# Editing a minibinder against a sensor histidine kinase

The target is a sensor histidine kinase from Actinomycetes.

Target sequence: MRAEELSGLVTDLIDLARDDDPTAPRVPFEDLRADTLVRDCLDRARRHWPAIAFDTELEPTTVYGNPERLTRAVTNLLDNAAKFSPPHGTVRVELTGRCLSVRDSGPGIAAQDLPHVFDRFYRSPTARSTPGHGLGLAIVAQVAAAHDVQLTVASELGHGAEFRLSFPTARTER

Starting binder sequence: MSSYRDFKRFVREFLEKNPIERAELTLPNPNLIIIEFFIKDSDEYYVFFYDKRDGLFRMERRRR

In silico complex, binder last:
């Protein structure tokens, strides 16, 4: 296991444990530009996945949330999309109508696997041949819940997967 | 926990009988799981609702 992957795994485990603990202090929320946050995540993803084409359209969008937690969720979505994409595949990233959409060009998600993709440590039979620990999507779901973000995944096997984060229009009190 | 296991079994049995062309899973809030299954070669789709608070689930048939 590479040091980078171990560090990400440890961070994800700490985040999951902290959110399970009702005595843990709540993380602070602030108004932030989601388009800027996503753009920063994309810059890192392009360096990490140089063979993947990230096709983007990011509308200016202000959301209320924790920048570190949202960065982690977006990073996990981009990494998921890139690692399951074919060589020289395209990952389409859109932020429009307060909805962040990440669509890959990989094998997609079988209908029988769909209920499980956000479970901790779950890895589909197809995914077991790729690097990963089954925590990334669980972190996305946890961050979405904490931010009152609706999370959607849509897929047809053989035709890629699309993950959507729909940010609320009304500020949620923390 | 057994209720979520029952829900997953119900979904699995449904999928064994119904060929699906596309699926969507939505988590609108921490307590609710919604799954939509679009039936192959049909305008029909099925919506499954699971509520973590009471462990109850239901299914609705719909048309696009």
């Amino acid at each position: 296991m590479r040091a980078e992957e171990l560090s990400g795994l440890v961070t994800d485990l700490i985040d999951l444990a902290r959110d399970d603990d009702p005595t843990a202090p709540r993380v602070p929320f602030e108004d932030l530009r989601a388009d800027t946050l996503v753009r920063d995540c994309l810059d890192r993803a392009r360096r990490h996945w140089p063979a993947i084409a990230f096709d983007t359209e990011l509308e200016p969008t202000t959301v209320y949330g924790n920048p570190e937690r949202l960065t982690r969720a977006v990073t996990n979505l981009l990494d998921n999309a890139a690692k399951f994409s074919p060589p020289h595949g395209t990952v389409r990233v859109e932020l429009t109508g307060r909805c962040l959409s990440v669509r890959d060009s990989g094998p997609g998600i079988a209908a029988q696997d769909l209920p499980h993709v956000f479970d901790r440590f779950y890895r589909s039979p197809t995914a077991r041949s790729t690097p990963g620990h089954g925590l990334g999507l669980a972190i996305v779901a946890q961050v979405a819940a904490a931010h009152d973000v609706q999370l959607t995944v849509a897929s047809e096997l053989g035709h890629g997967a699309e993950f959507r984060l729909s940010f609320p229009t009304a500020r949620t009190e923390r | 926990m057994s209720s979520y296991r029952d829900f997953k079994r119900f979904v699995r049995e449904f999928l064994e009988k119904n060929p699906i062309e596309r699926a969507e899973l939505t988590l609108p809030n921490p307590n609710l799981i919604i799954i939509e299954f679009f039936i192959k070669d049909s305008d029909e789709y099925y919506v499954f609702f699971y509520d973590k608070r009471d462990g109850l689930f239901r299914m609705e048939r719909r048309r696009r």

Every structure and binding outcome here comes from prediction rather than measurement.

## The first helix and the pairing strand

What is the expected outcome of Tyr4Phe? Probably weaker binding than the starting design, which is our reference. Tyr4, in the binder's first helix, hydrogen bonds to the backbone of the target's Pro115. Phenylalanine keeps the ring but lacks the hydroxyl, and the design cannot be placed reliably on the target. The hydroxyl may help anchor the helix, so Tyr4 stays.

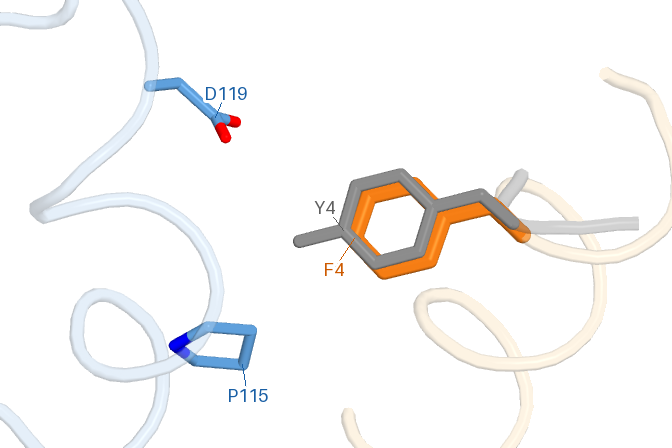
Tyr4Phe beside the target's Pro115 and Asp119, with the old side chain in gray, the new one in orange and target residues in blue. Dashes in these pictures mark polar contacts in a single prediction; a bond that most other predictions lack is treated as absent in the text.

Should Thr26Trp be avoided? Yes, predicted binding drops sharply. Thr26 lies in the binder's first strand, which pairs with a strand of the target. It rests against the target's Gln150 and hydrogen bonds to Thr152. No trustworthy pose emerges with tryptophan, so the cause is uncertain, but a large, mostly nonpolar ring seems a poor substitute for a small polar side chain among these polar neighbors.

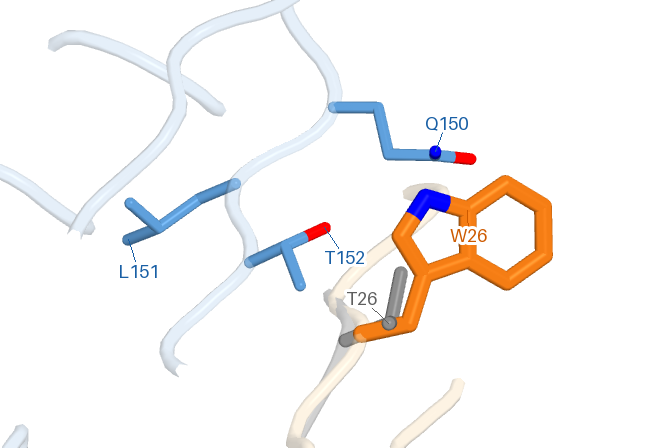
Thr26Trp laid onto the earlier design's pose, with the target's Gln150, Leu151 and Thr152.

Does Leu27Phe make this a weaker binder? Yes, a much weaker one in the prediction. Leu27, next along the strand, bonds backbone to backbone with the target's Leu151 while its side chain nestles against Leu151 and Phe118. Phenylalanine is also hydrophobic, yet the modelled complex becomes unreliable. Its broad, rigid ring may not fit where leucine does.

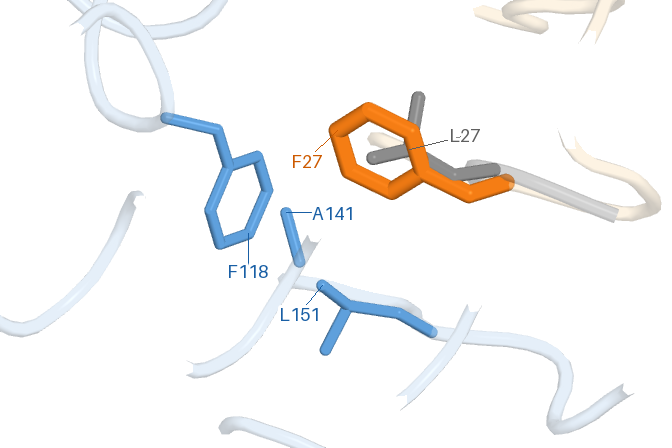
Leu27Phe overlaid on the earlier design's pose, with the target's Phe118, Ala141 and Leu151.

Following Ala23Ser, how does the binder compare with the reference? It is predicted to bind far better. Ala23, earlier in the same strand, offers only a backbone hydrogen bond with the target's Ser155. Serine keeps that bond and also touches the target's Leu114, although the binder's Thr26 loses its bond to Thr152. The slightly larger side chain may fill space that alanine leaves open, but the contacts only partly explain so large a gain. This design becomes the reference.

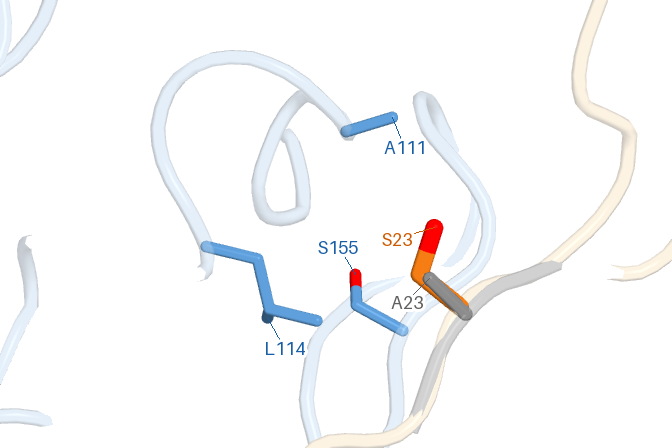
Ala23Ser with the target's Ala111, Leu114 and Ser155.

## Around the target's Leu114 and Pro115

If Lys8Tyr were made, would binding suffer? No, it is expected to improve. Lys8, a turn along the helix from Tyr4, leans on the target's His116. Tyrosine keeps that contact, lies against Pro115 and hydrogen bonds to the proline's backbone. An uncharged side chain with more hydrophobic surface plausibly suits these target rings better than lysine does. Tyr8 joins Ser23 in the reference.

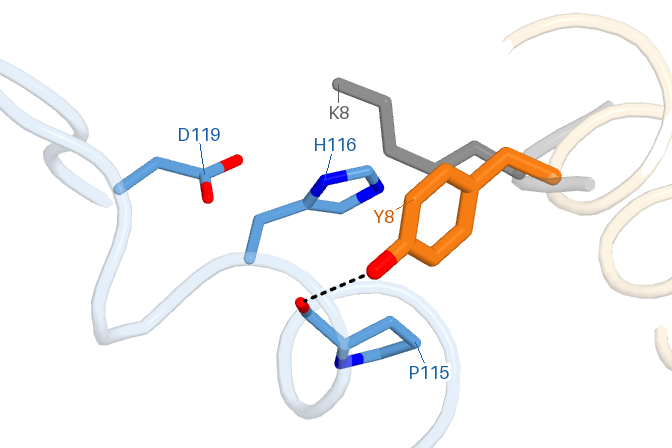
Lys8Tyr with the target's Pro115, His116 and Asp119.

What is the expected outcome of Ser23Ala, now that Tyr8 is present? Probably much weaker binding. The backbone bond with the target's Ser155 survives, but the contact with Leu114 goes, and farther along the binder Pro28 leaves the target's Gln150. Serine thus outperforms alanine with either lysine or tyrosine at position 8, and it stays.

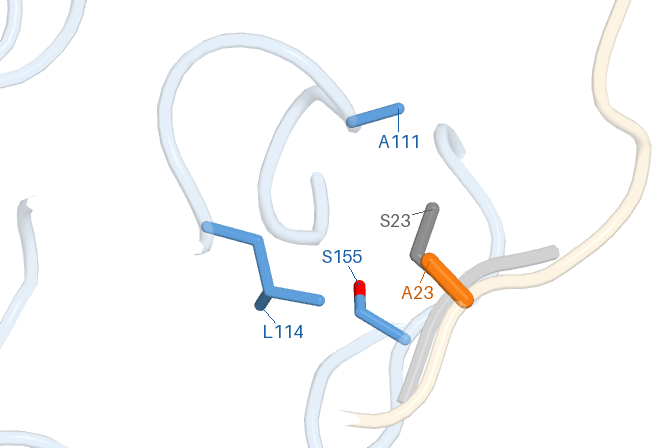
Ser23Ala with the target's Ala111, Leu114 and Ser155.

Should Leu15Ile be avoided? Not necessarily, as it is computed to be about neutral. Leu15, in the first helix, covers the target's Ala111 and Gln112, whereas isoleucine reaches only Ala111. The binder also loses Tyr8's hydrogen bond to Pro115 and Pro28's contact with Gln150, which suggests that these are individually dispensable. With nothing gained, Leu15 is kept.

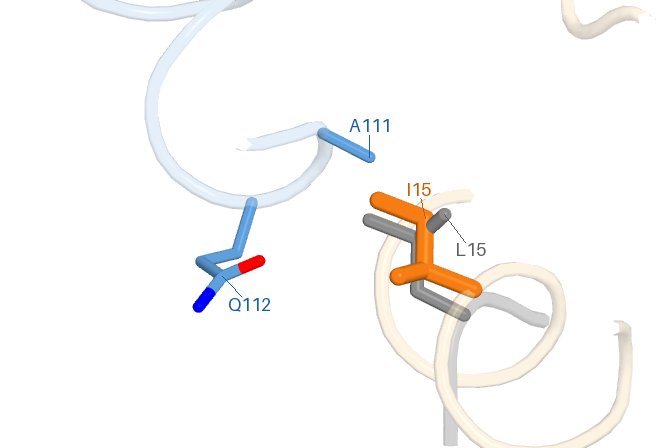
Leu15Ile beside the target's Ala111 and Gln112.

Does Leu25Gln make this a weaker binder? No, the prediction is a stronger one. Leu25, in the middle of the pairing strand, sits against the target's Leu114, Phe118 and Val153. Glutamine keeps the Phe118 contact and the backbone bond with Val153, packs against Pro115, and hydrogen bonds to the backbone of Leu114 and Pro115. Meanwhile, the binder's Glu24 slips off Thr152.

A site lined with hydrophobic side chains can still expose polar backbone groups. Glutamine's amide can satisfy them as leucine cannot, which probably outweighs the lost packing. Gln25 is carried into the reference.

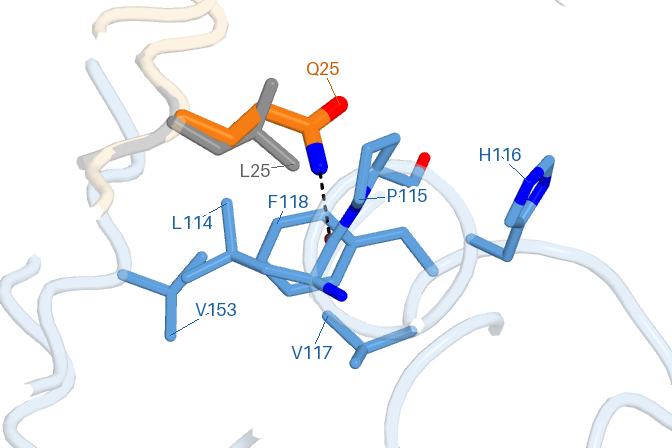
Leu25Gln with the target's Leu114, Pro115, Phe118 and Val153.

## The pairing strand and the loop beyond it

Following Leu27Tyr, how does the binder compare with the reference? Its predicted binding is far worse. Tyrosine keeps leucine's contacts with the target's Phe118 and Leu151, including the backbone bond, but the surroundings shift. The binder's Gln25 lets go of Pro115 and settles against Leu114, Glu24 touches Thr152, and Tyr4 loses the hydrogen bond it makes to the target's Asp119 in the reference. Together with the phenylalanine result, this suggests that an aromatic ring is too bulky here.

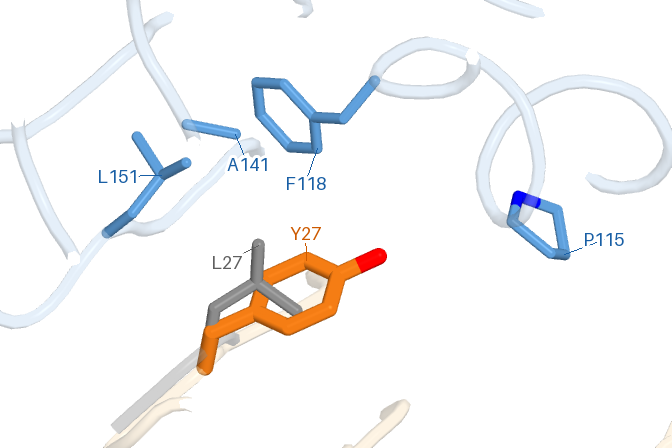
Leu27Tyr with the target's Pro115, Phe118, Ala141 and Leu151.

If Pro28Val were made, would binding suffer? No, it is predicted to hold steady. Pro28, in the loop after the strand, rests on the target's Gln150, which valine only grazes. The binder's Thr26 also leaves Gln150, and its Pro30 leaves the target's Ala145. These peripheral contacts appear to count for little, and the reference keeps its proline.

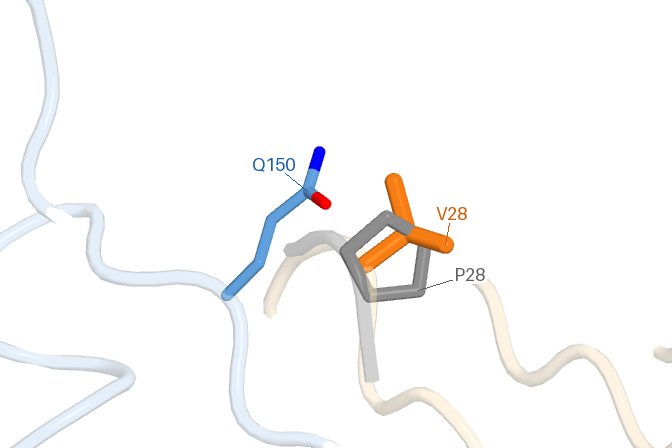
Pro28Val beside the target's Gln150.

What is the expected outcome of Pro28Tyr? Probably diminished binding. Like proline, tyrosine lies against the target's Gln150. Elsewhere in the binder, Glu24 picks up Thr152 and Gln25 loses its hydrogen bond to Pro115. Since compact valine is tolerated, the large ring may be nudging the strand out of position. Pro28 stays.

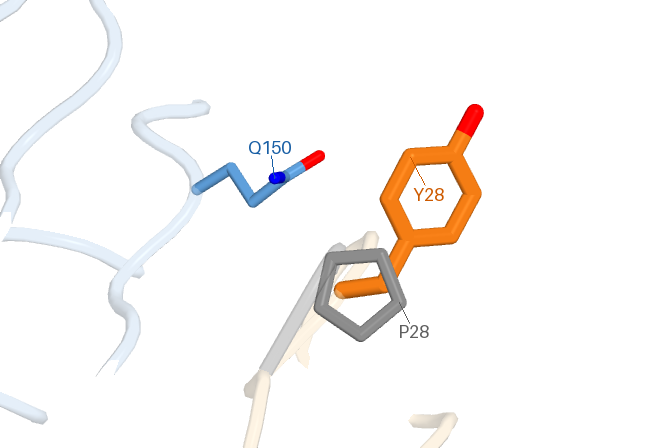
Pro28Tyr beside the target's Gln150.

Should Gln25Arg be avoided? Yes, the computed loss of binding is large. Glutamine bonds to the backbone of the target's Leu114 and Pro115, whereas the arginine design finds no convincing pose. Arginine can donate hydrogen bonds too, but it is longer and charged. A site that accepts leucine and prefers glutamine probably lacks the room or the countercharge for it.

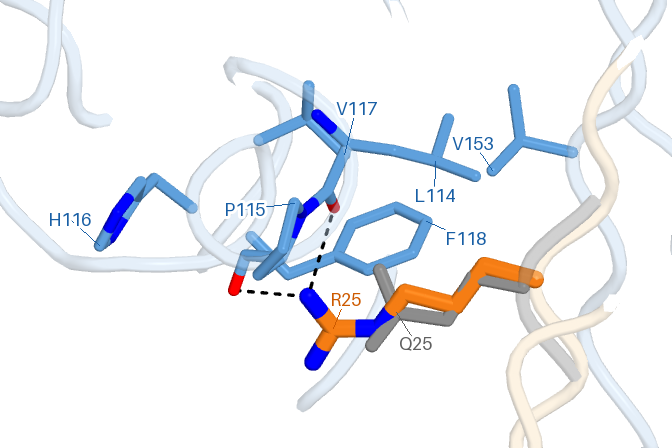
Gln25Arg with the target's Leu114, Pro115, Phe118 and Val153.

## The edges of the interface

Does Glu21Ala make this a weaker binder? No, predicted binding is essentially unchanged. Glu21, at the start of the pairing strand, sits near the target's Glu156, which is also negative. Alanine removes that pairing of like charges and just brushes Glu156 and Leu157. Any repulsion seems mild, perhaps because water screens it, and the edit is not adopted.

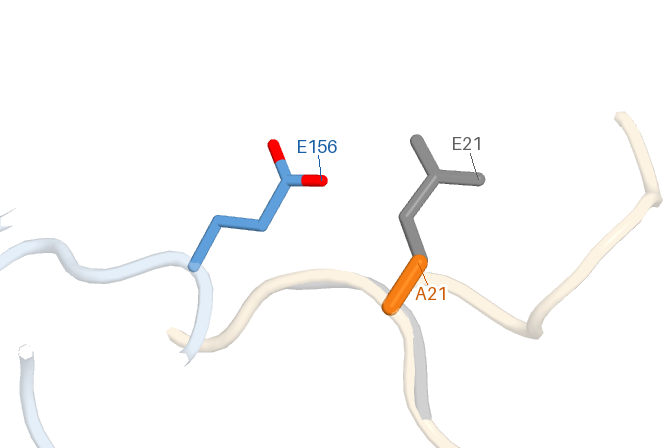
Glu21Ala beside the target's Glu156.

Following Pro30Trp, how does the binder compare with the reference? It is expected to bind comparably. Pro30, in the loop beyond the strand, touches the target's Ala145, and tryptophan does the same. The much larger ring gains no new partner, so this spot seems to have spare room without rewarding bulk. Pro30 remains.

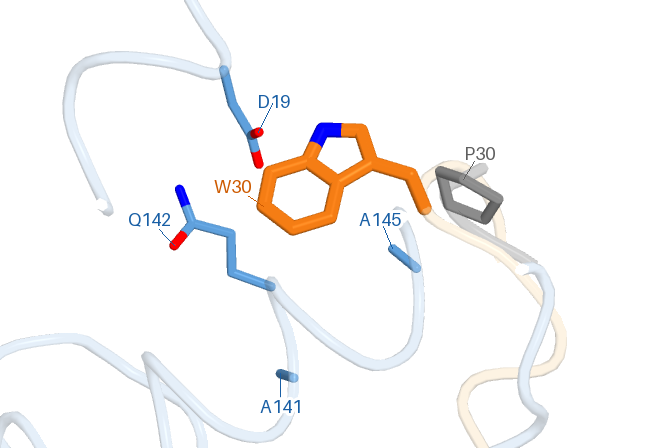
Pro30Trp with the target's Ala141, Gln142 and Ala145.

## The helix face over the target's Pro115

If Tyr8Leu were made, would binding suffer? No, it should hold steady according to the prediction. Leucine keeps the contact with the target's His116 but gives up tyrosine's packing and hydrogen bond at Pro115. The binder's Gln25 loses its hold on Pro115 too, while Tyr4 gains packing against Asp119.

Tyrosine's hydroxyl is therefore not essential in this setting, and its earlier advantage may owe more to replacing lysine with something uncharged and hydrophobic. The reference retains Tyr8.

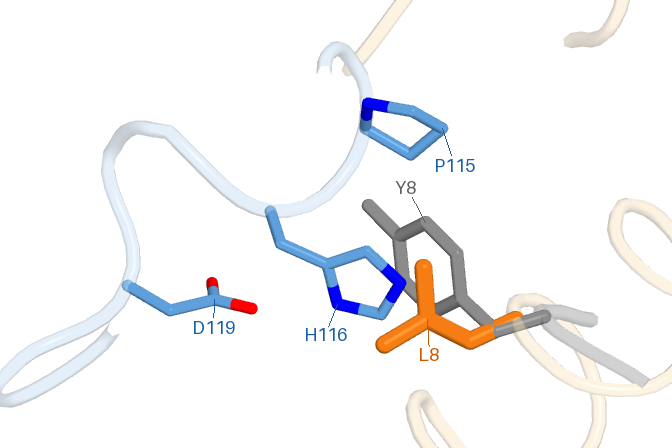
Tyr8Leu with the target's Pro115, His116 and Asp119.

What is the expected outcome of Val11Ile? Probably unchanged binding. Val11, on the same helix face, only skims the target's Pro115, and isoleucine does no more. The extra carbon apparently makes no useful contact, so valine stays.

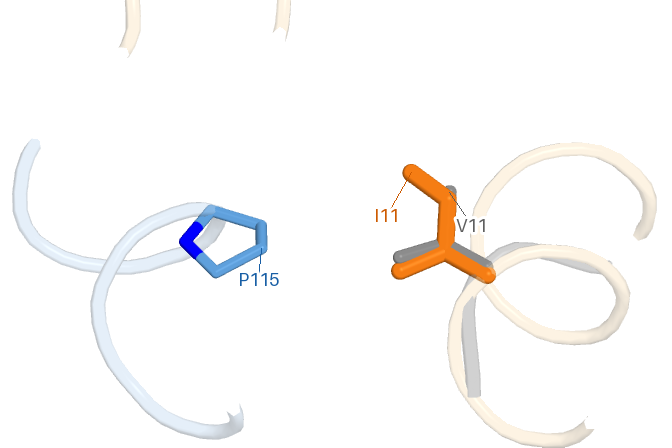
Val11Ile beside the target's Pro115.

## The polar face of the pairing strand

Should Thr26Val be avoided? Yes, modelled binding falls steeply. Valine has nearly threonine's shape, with a methyl in place of the hydroxyl, and still meets the target's Gln150. Elsewhere in the binder, Gln25 detaches from Pro115, Glu24 touches Thr152 and Glu21 moves away from Glu156.

The contacts do not explain the size of the drop: Thr26 has no bond to Thr152 to lose in this reference, and Gln25 also left Pro115 in the neutral Tyr8Leu design. With tryptophan faring badly too, the position appears to need a small polar side chain, and Thr26 is kept.

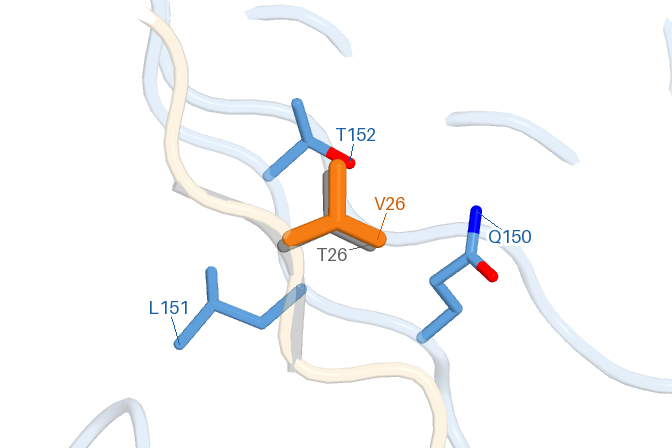
Thr26Val with the target's Gln150, Leu151 and Thr152.

Does Glu24Met make this a weaker binder? No, binding is predicted to stay about the same. Glu24 lies against the target's Ala154 and forms a salt bridge with Arg164. Methionine preserves the packing but has no charge to pair. Salt bridges open to water often add little, which may be the case here. The reference keeps Glu24.

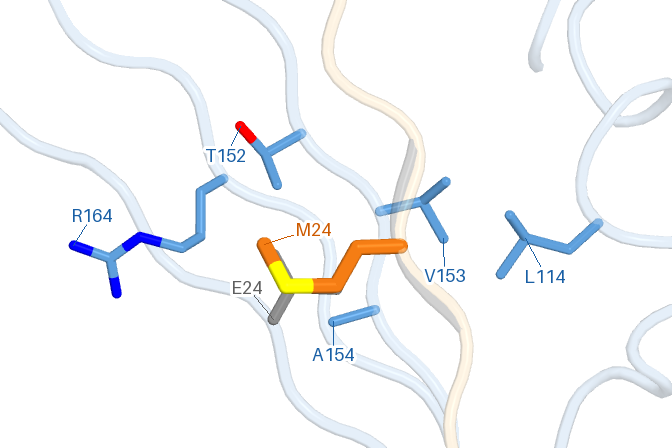
Glu24Met with the target's Thr152, Ala154 and Arg164.

## What this target wants from a binder

The best design carries Lys8Tyr/Ala23Ser/Leu25Gln. It has a confidently modelled interface and is predicted to bind far better than the start.

Final binder sequence: MSSYRDFYRFVREFLEKNPIERSEQTLPNPNLIIIEFFIKDSDEYYVFFYDKRDGLFRMERRRR

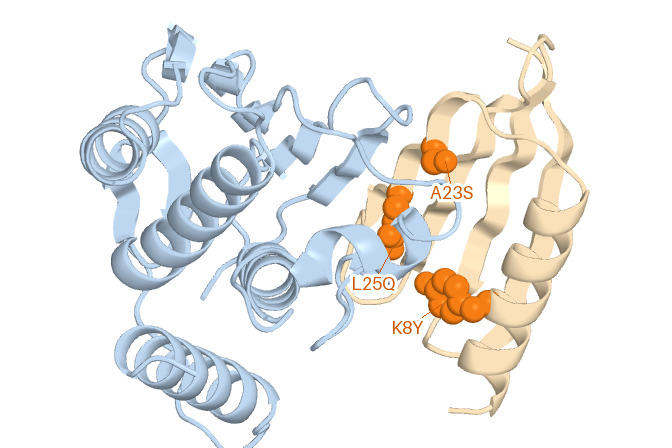
The whole final complex, with the target in pale blue, the binder in pale orange and the side chains that differ from the start as orange spheres.

The predictions favor a binder strand whose positions 23, 25 and 27 pair backbone to backbone with the target's Ser155, Val153 and Leu151. Along it they prefer serine at 23, against the target's Leu114, and glutamine at 25, where a neutral amide can reach the backbone of Leu114 and Pro115. They also favor small, polar threonine at 26 and leucine at 27, against the target's Phe118 and Leu151.

On the binder's helix, they favor tyrosine at 4, whose hydroxyl ends up bonded to the target's Asp119, and an uncharged side chain such as tyrosine or leucine at 8, over His116. The binder's Ile20 and Phe37 touch the target's Ala111, and Ile35 touches Pro115, but their importance is untested. Binder positions 11, 15, 21, 24 and 30 each tolerate the one substitution tried, without a predicted gain.

The predictions argue most strongly against alanine at binder position 23, arginine at 25, valine or tryptophan at 26 and aromatic rings at 27, and also against phenylalanine at 4 and tyrosine at 28. What they reward is a close fit with well-placed polar groups along the pairing strand, rather than added hydrophobic bulk.